A binder at this site on Neorickettsia pyridoxamine 5'-phosphate oxidase has to cover nonpolar side chains interspersed with charged ones, which are costly to bury without a partner. The binder here is a 65-residue miniprotein. All structures are modeled, so every effect on binding is a prediction, not a measurement.

Target sequence: MHSNPVTQFILWQNSINVPDKTAAILSTCTKAGIPSARTVLIKDVNDDGFTFYTNVNSNKGKNLRENPKAAMVFYWDSKQVTVRGDVYLAEKEKADAYFNLRPRRSKAITALSKQSQELKDEDLFLKEIQELEDSTNEIERPEHWEGFRLKPDSMEFFIADKYRLNKRFLYTLQPDETWKISRLYP

Starting design: GRLPFSEFMKEFREFSGINPQPPVVFLLQQYYYGIIDDDDLDALIELLEKRGDIYDKVKELVEKR

This is the structural model for those sequences.
Amino acid sequence: MHSNPVTQFILWQNSINVPDKTAAILSTCTKAGIPSARTVLIKDVNDDGFTFYTNVNSNKGKNLRENPKAAMVFYWDSKQVTVRGDVYLAEKEKADAYFNLRPRRSKAITALSKQSQELKDEDLFLKEIQELEDSTNEIERPEHWEGFRLKPDSMEFFIADKYRLNKRFLYTLQPDETWKISRLYP
Amino acid sequence: GRLPFSEFMKEFREFSGINPQPPVVFLLQQYYYGIIDDDDLDALIELLEKRGDIYDKVKELVEKR
């Protein structure tokens, strides 16, 4: 196991052959402790943390603005990585770059989405998406689509083993900014 | 619904050749049940539009539910 858990994450991610390795389940909660979870796509991983983009007025966006704490889990066949930490707003300059890499239909959905509102007319929404997608108009990143960065204070690496004990390695950030590695019971 | 979720997933795997991991299965399930929000739909489309025919097939299957 590498001494830096972010480096260890990247080594594992580069070594696996799964079709959806950037997807993670993200959990958030209100200050009152009402939890919720959903899938996000992680766009960047470095020593500053794990970055994803979302509608800031979605449930997850509202949770993070009220209570900037999160956990996420990656499931890669027999391997799992759990990340916990504090959440920060990501840099806006990178948001445009990541938005522009998205498929045109995805950009259209994001641009036309009405934040946290009930979708009452799916057929109309789908029609508007199709019209924008079919146009030659440039689709700009809407201001409600912003990045969040989870800066890890804890990371657990899990390896399933059908015939032996499961392996669990917990990285805990220390006050001196170093990582303590503990092997946990299965 | 005429097409239960288990058959939806079977047809998805057969058509796409993809055996998705749990986070993507969760997205597909949310879409099938009509409880996916715009952000999660957006994530699903981004994952699937590497092959646009897969997205069209998923829409067709949901119409059969």

The starting design meets the target with a loop and its second and third helices. It is the first reference, the running best on which each round builds.

Round 1 changes I to D at position 35, in a loop, and L to N at position 41, in the third helix. The pair is predicted to boost binding. Binder L41 only grazes target I109, and neither I35 nor the new residues hold a steady contact. Binder D38 even loses its hydrogen bond to target S113, so the contacts leave the gain unexplained. Both mutations enter the reference.

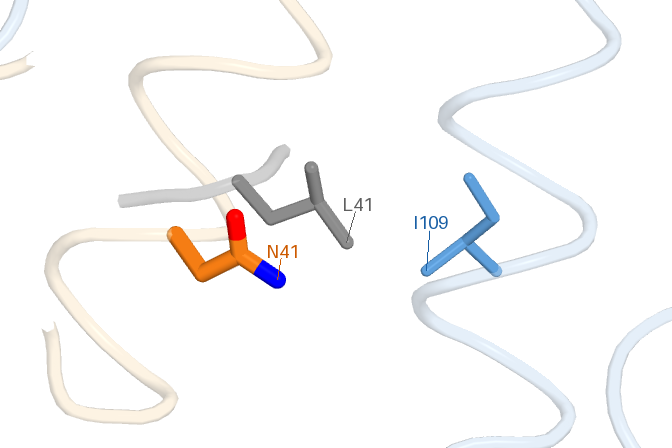
L to N at binder position 41 near target I109, with the old side chain gray, the new one orange and target residues blue. Dashes in these pictures mark polar contacts in a single prediction; some don't hold up in repeat predictions, and the text doesn't count them.

Round 2 tries P to Y at position 22 and P to L at position 23, early in the second helix. Predicted binding is greatly diminished. In the reference, P22 rests on target Y75, while P23 nestles against target A23, A24, I25 and Y75 and hydrogen bonds through its backbone to T39. The variant cannot be placed reliably, perhaps because this patch needs compact, rigid rings.

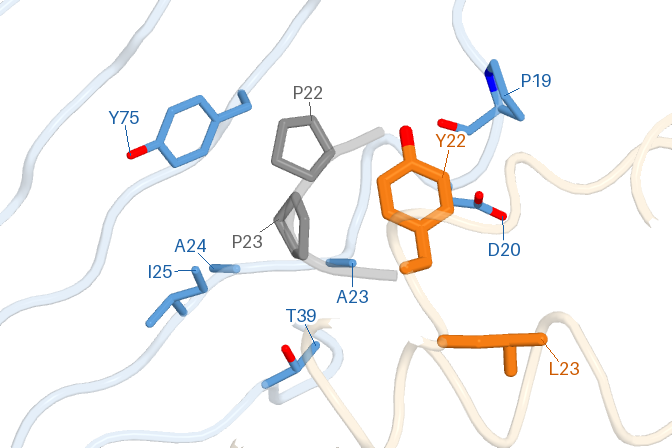
P to Y at 22 and P to L at 23, overlaid on the earlier pose, with target residues including I25, T39 and Y75.

Round 3 combines P to Q at position 22 with E to R at position 49, in the third helix. This is predicted to diminish binding sharply. Binder P22 lies against target Y75 and binder E49 against target P103 and R105, but the variant's placement is uncertain. Losing the proline or putting a positive charge beside R105 could each be responsible.

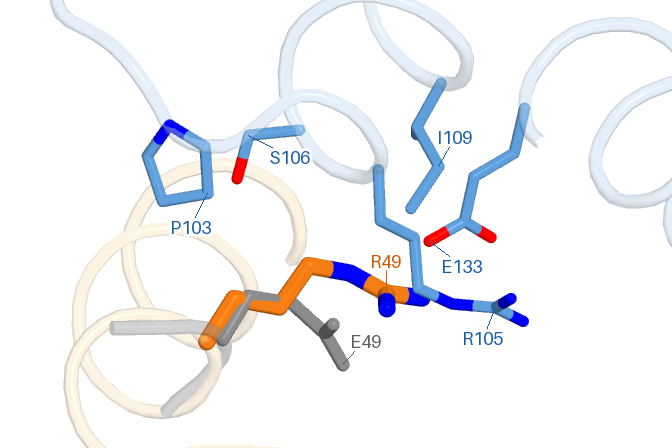
E to R at 49, overlaid on the earlier pose, near target P103, R105 and E133.

In round 4, K to L at position 59, late in the third helix, is predicted to diminish binding. The lysine forms a salt bridge with target E122, whereas leucine finds no lasting partner. Binder D42 also loses its hydrogen bond to target T110. The charge probably helps in this pose, and K59 stays.

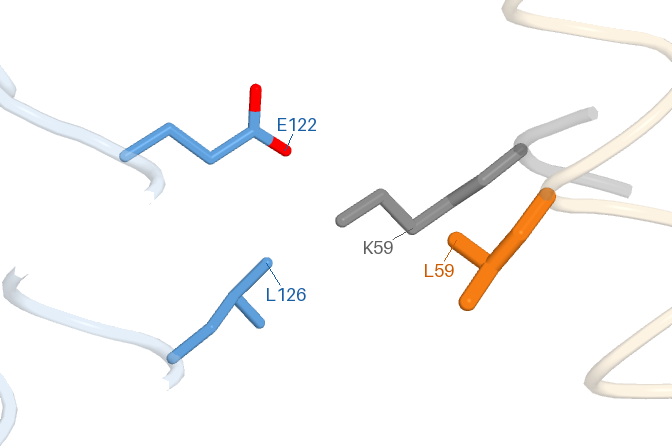
K to L at 59, with target E122 and L126.

Round 5 makes P to A at position 22 and P to G at position 23. The model predicts greatly diminished binding. The prolines' fit against target I25 and Y75 gives way to no dependable pose. Small replacements fare as badly as large ones, suggesting that ring shape or backbone restraint matters beyond size.

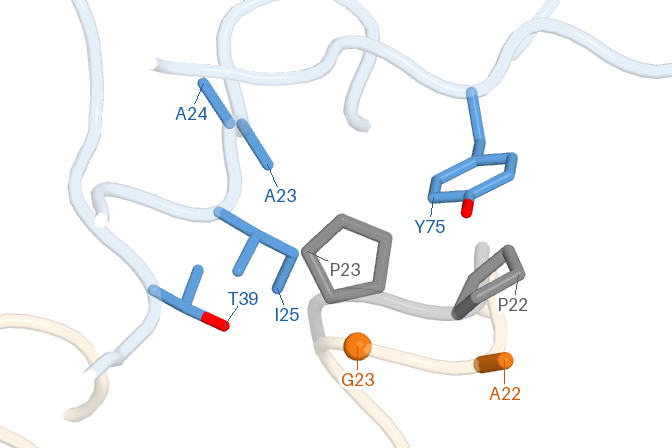
P to A at 22 and P to G at 23, with target residues including A23, I25 and Y75.

Round 6 brings E to M at position 46 and D to H at position 56, both in the third helix. Together they are predicted to diminish binding. Binder E46 lies on target L41 and pairs with K43, while methionine leans on target R102 and P103 and cannot make that salt bridge. Position 56 has no steady contact either way, so the lost charge pair is the likelier cause.

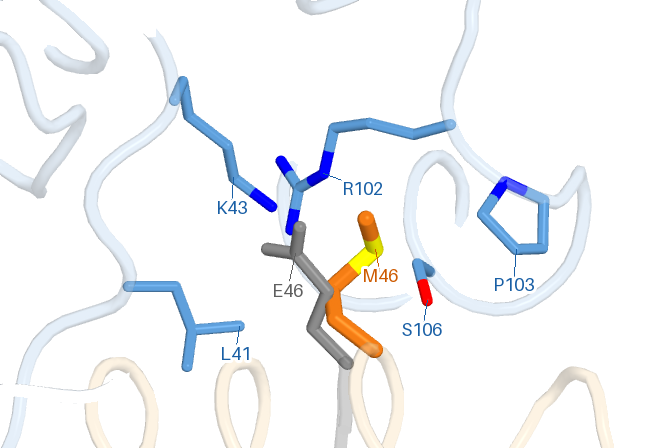
E to M at 46, among target L41, K43, R102 and P103.

Round 7, D to Q at position 40 with L to M at position 47, leaves predicted binding about unchanged. In this stretch of the third helix, glutamine sits against target R38 as aspartate does. Methionine keeps leucine's contact with target D20 but loses target L41, which binder A43 now touches. These shifts may offset each other, and the reference stands.

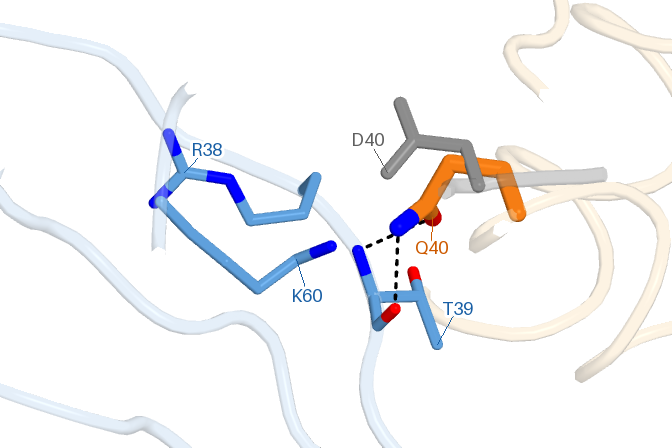
D to Q at 40, with target R38, T39 and K60.

Round 8 changes R to Y at position 51, in the third helix, and is predicted to boost binding. The arginine has no stable partner, but tyrosine packs against target P19 and hydrogen bonds to D20. An aromatic ring with a hydroxyl plausibly suits a loop offering a proline beside an acid. Y51 joins the reference.

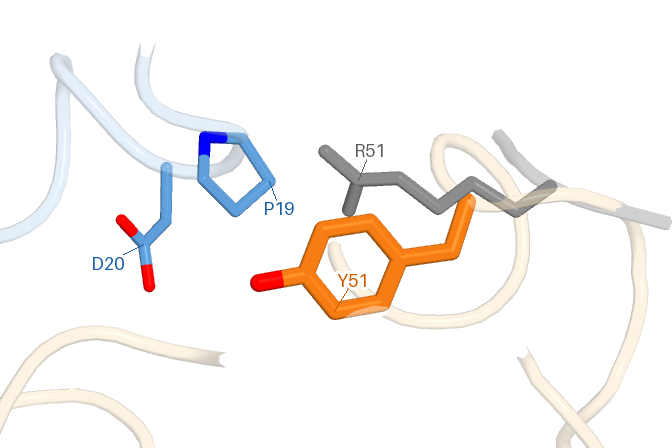
R to Y at 51, with the old binder overlaid on the new pose beside target P19 and D20.

Round 9 tests its neighbor, K to M at position 50. Predicted binding hardly moves. Methionine reaches target P103 where lysine has no steady contact, while binder Q21 stops packing against target D77. The extra nonpolar contact brings no net benefit, so K50 remains.

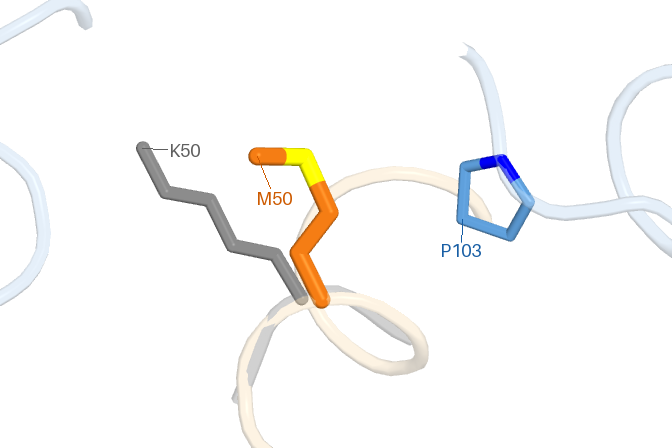
K to M at 50, with the old binder overlaid on the new pose near target P103.

With round 10 comes Y to E at position 51, which is predicted to diminish binding. Glutamate keeps neither of tyrosine's contacts with target P19 and D20, and its charge is presumably a poor match for D20. New salt bridges from binder E49 and D56 to target R105 do not make up the loss.

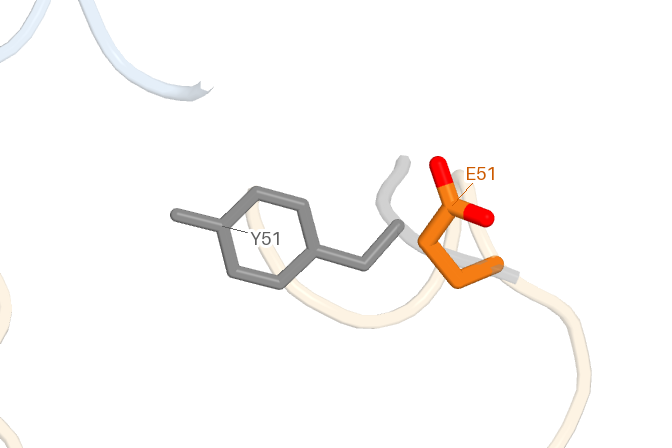
Y to E at 51, with the old binder overlaid on the new pose and no target residue close enough to draw.

Round 11 pairs Q to S at position 21, in the loop before the second helix, with V to F at position 58, in the third. The prediction is diminished binding. Binder Q21 touches target V18 and hydrogen bonds to D20 and to both the backbone and side chain of D77. Serine bonds only to D20. Neither residue at 58 engages the target steadily, so serine's short reach is the more likely explanation.

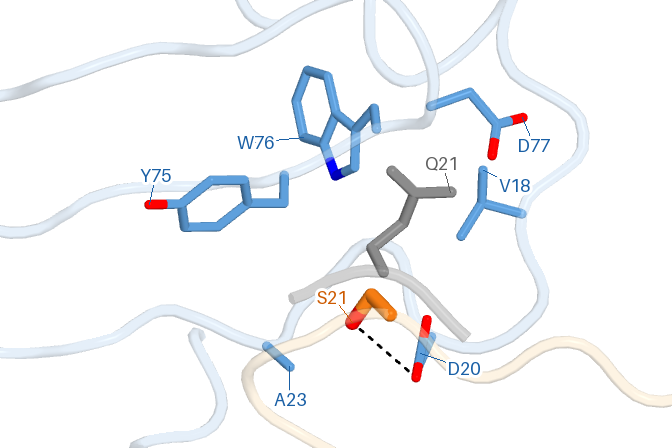
Q to S at 21, with target residues including V18, D20 and D77.

Round 12 makes F to D at position 26, in the second helix, and E to S at position 46. These are predicted to diminish binding severely. In the reference, binder F26 brushes target A37, R38 and T39, and binder E46 pairs with target K43. The variant has no reliable placement. Loss of that salt bridge may contribute, as may disruption of the binder's own packing.

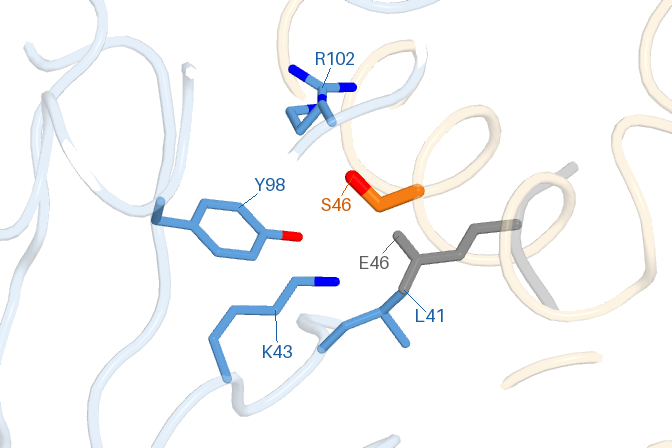
E to S at 46, with target L41, K43, Y98 and R102.

Round 13 introduces L to F at position 28, in the second helix, and I to N at position 36, in the following loop. A boost in binding is predicted. Neither position holds a steady target contact before or after. Nearby, binder D38 gains contact with target Q115 and a hydrogen bond to S116, while binder D39 leaves target T54 and packs against R38. The effect may be an indirect reseating of the third helix, and both mutations are carried forward.

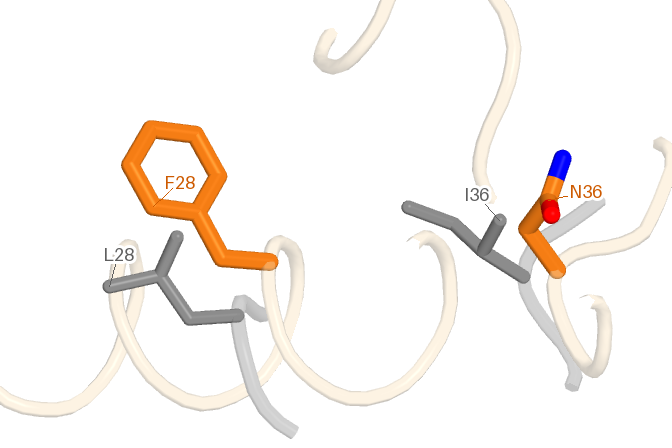
L to F at 28 and I to N at 36, with no target residue close enough to draw.

Round 14 changes D to S at position 38 and E to Q at position 49, which is predicted to diminish binding greatly. Serine loses the aspartate's hydrogen bonds to target Q115 and S116, and binder D39 loses its salt bridge with target R38. Glutamine stays on target P103 and adds a hydrogen bond to S106. That points toward position 38, though the mutations are not tested separately.

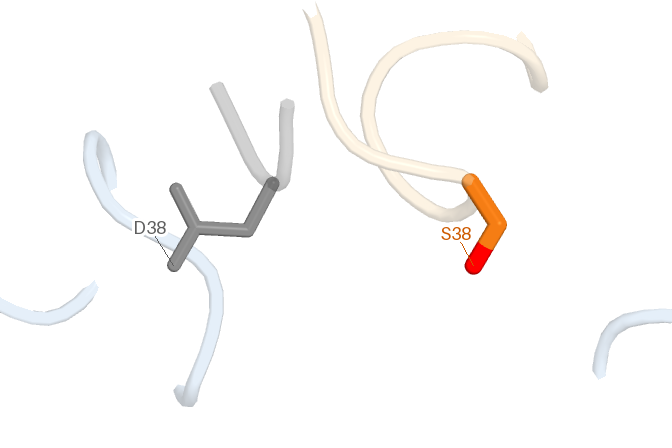
D to S at 38, with the old binder overlaid on the new pose and no target residue close enough to draw.

Round 15 tries P to S at loop position 20 and E to A at position 46. Predicted binding is steeply diminished. Serine, like proline, only skims target P19. Alanine barely reaches target L41 and K43, forfeiting glutamate's packing and salt bridge. Every replacement of binder E46 accompanies a loss, which implicates it, although each comes with another mutation.

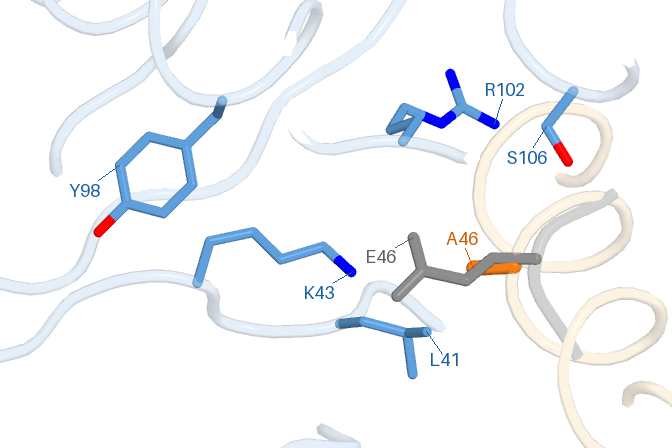
E to A at 46, with target residues including L41, K43 and R102.

The best design is the reference from round 13, carrying F28, D35, N36, N41 and Y51. It is predicted to bind far better than the start, with a confidently modeled interface.

Final design: GRLPFSEFMKEFREFSGINPQPPVVFLFQQYYYGDNDDDDNDALIELLEKYGDIYDKVKELVEKR

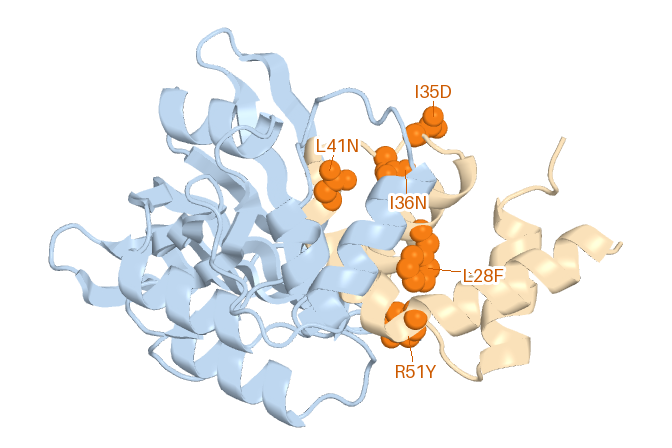
The final complex, with the target pale blue, the binder pale orange and side chains that differ from the start as orange spheres.

For this target, the predictions favor compact, rigid prolines at binder positions 22 and 23 against target A23, I25 and Y75, preceded by a glutamine at 21 long enough to reach target D77. Along the third helix they favor acids: D38 toward target Q115 and S116, D39 toward target R38 and K60, D42 toward target T54 and W145, and E46 across target L41 to K43. Positions 39 and 42 are never mutated, so their case rests on contacts alone. Tyrosine at 51, facing the target's P19 and D20 loop, is the clearest single gain.

The predictions argue against replacing the proline pair, shortening Q21, removing the acid at 38 or 46, or placing glutamate at 51 or leucine at 59. Methionine at 47 or 50 shows no benefit. Positions off the interface also deserve attention, since the pairs at 35 and 41 and at 28 and 36 boost predicted binding without steady contacts of their own.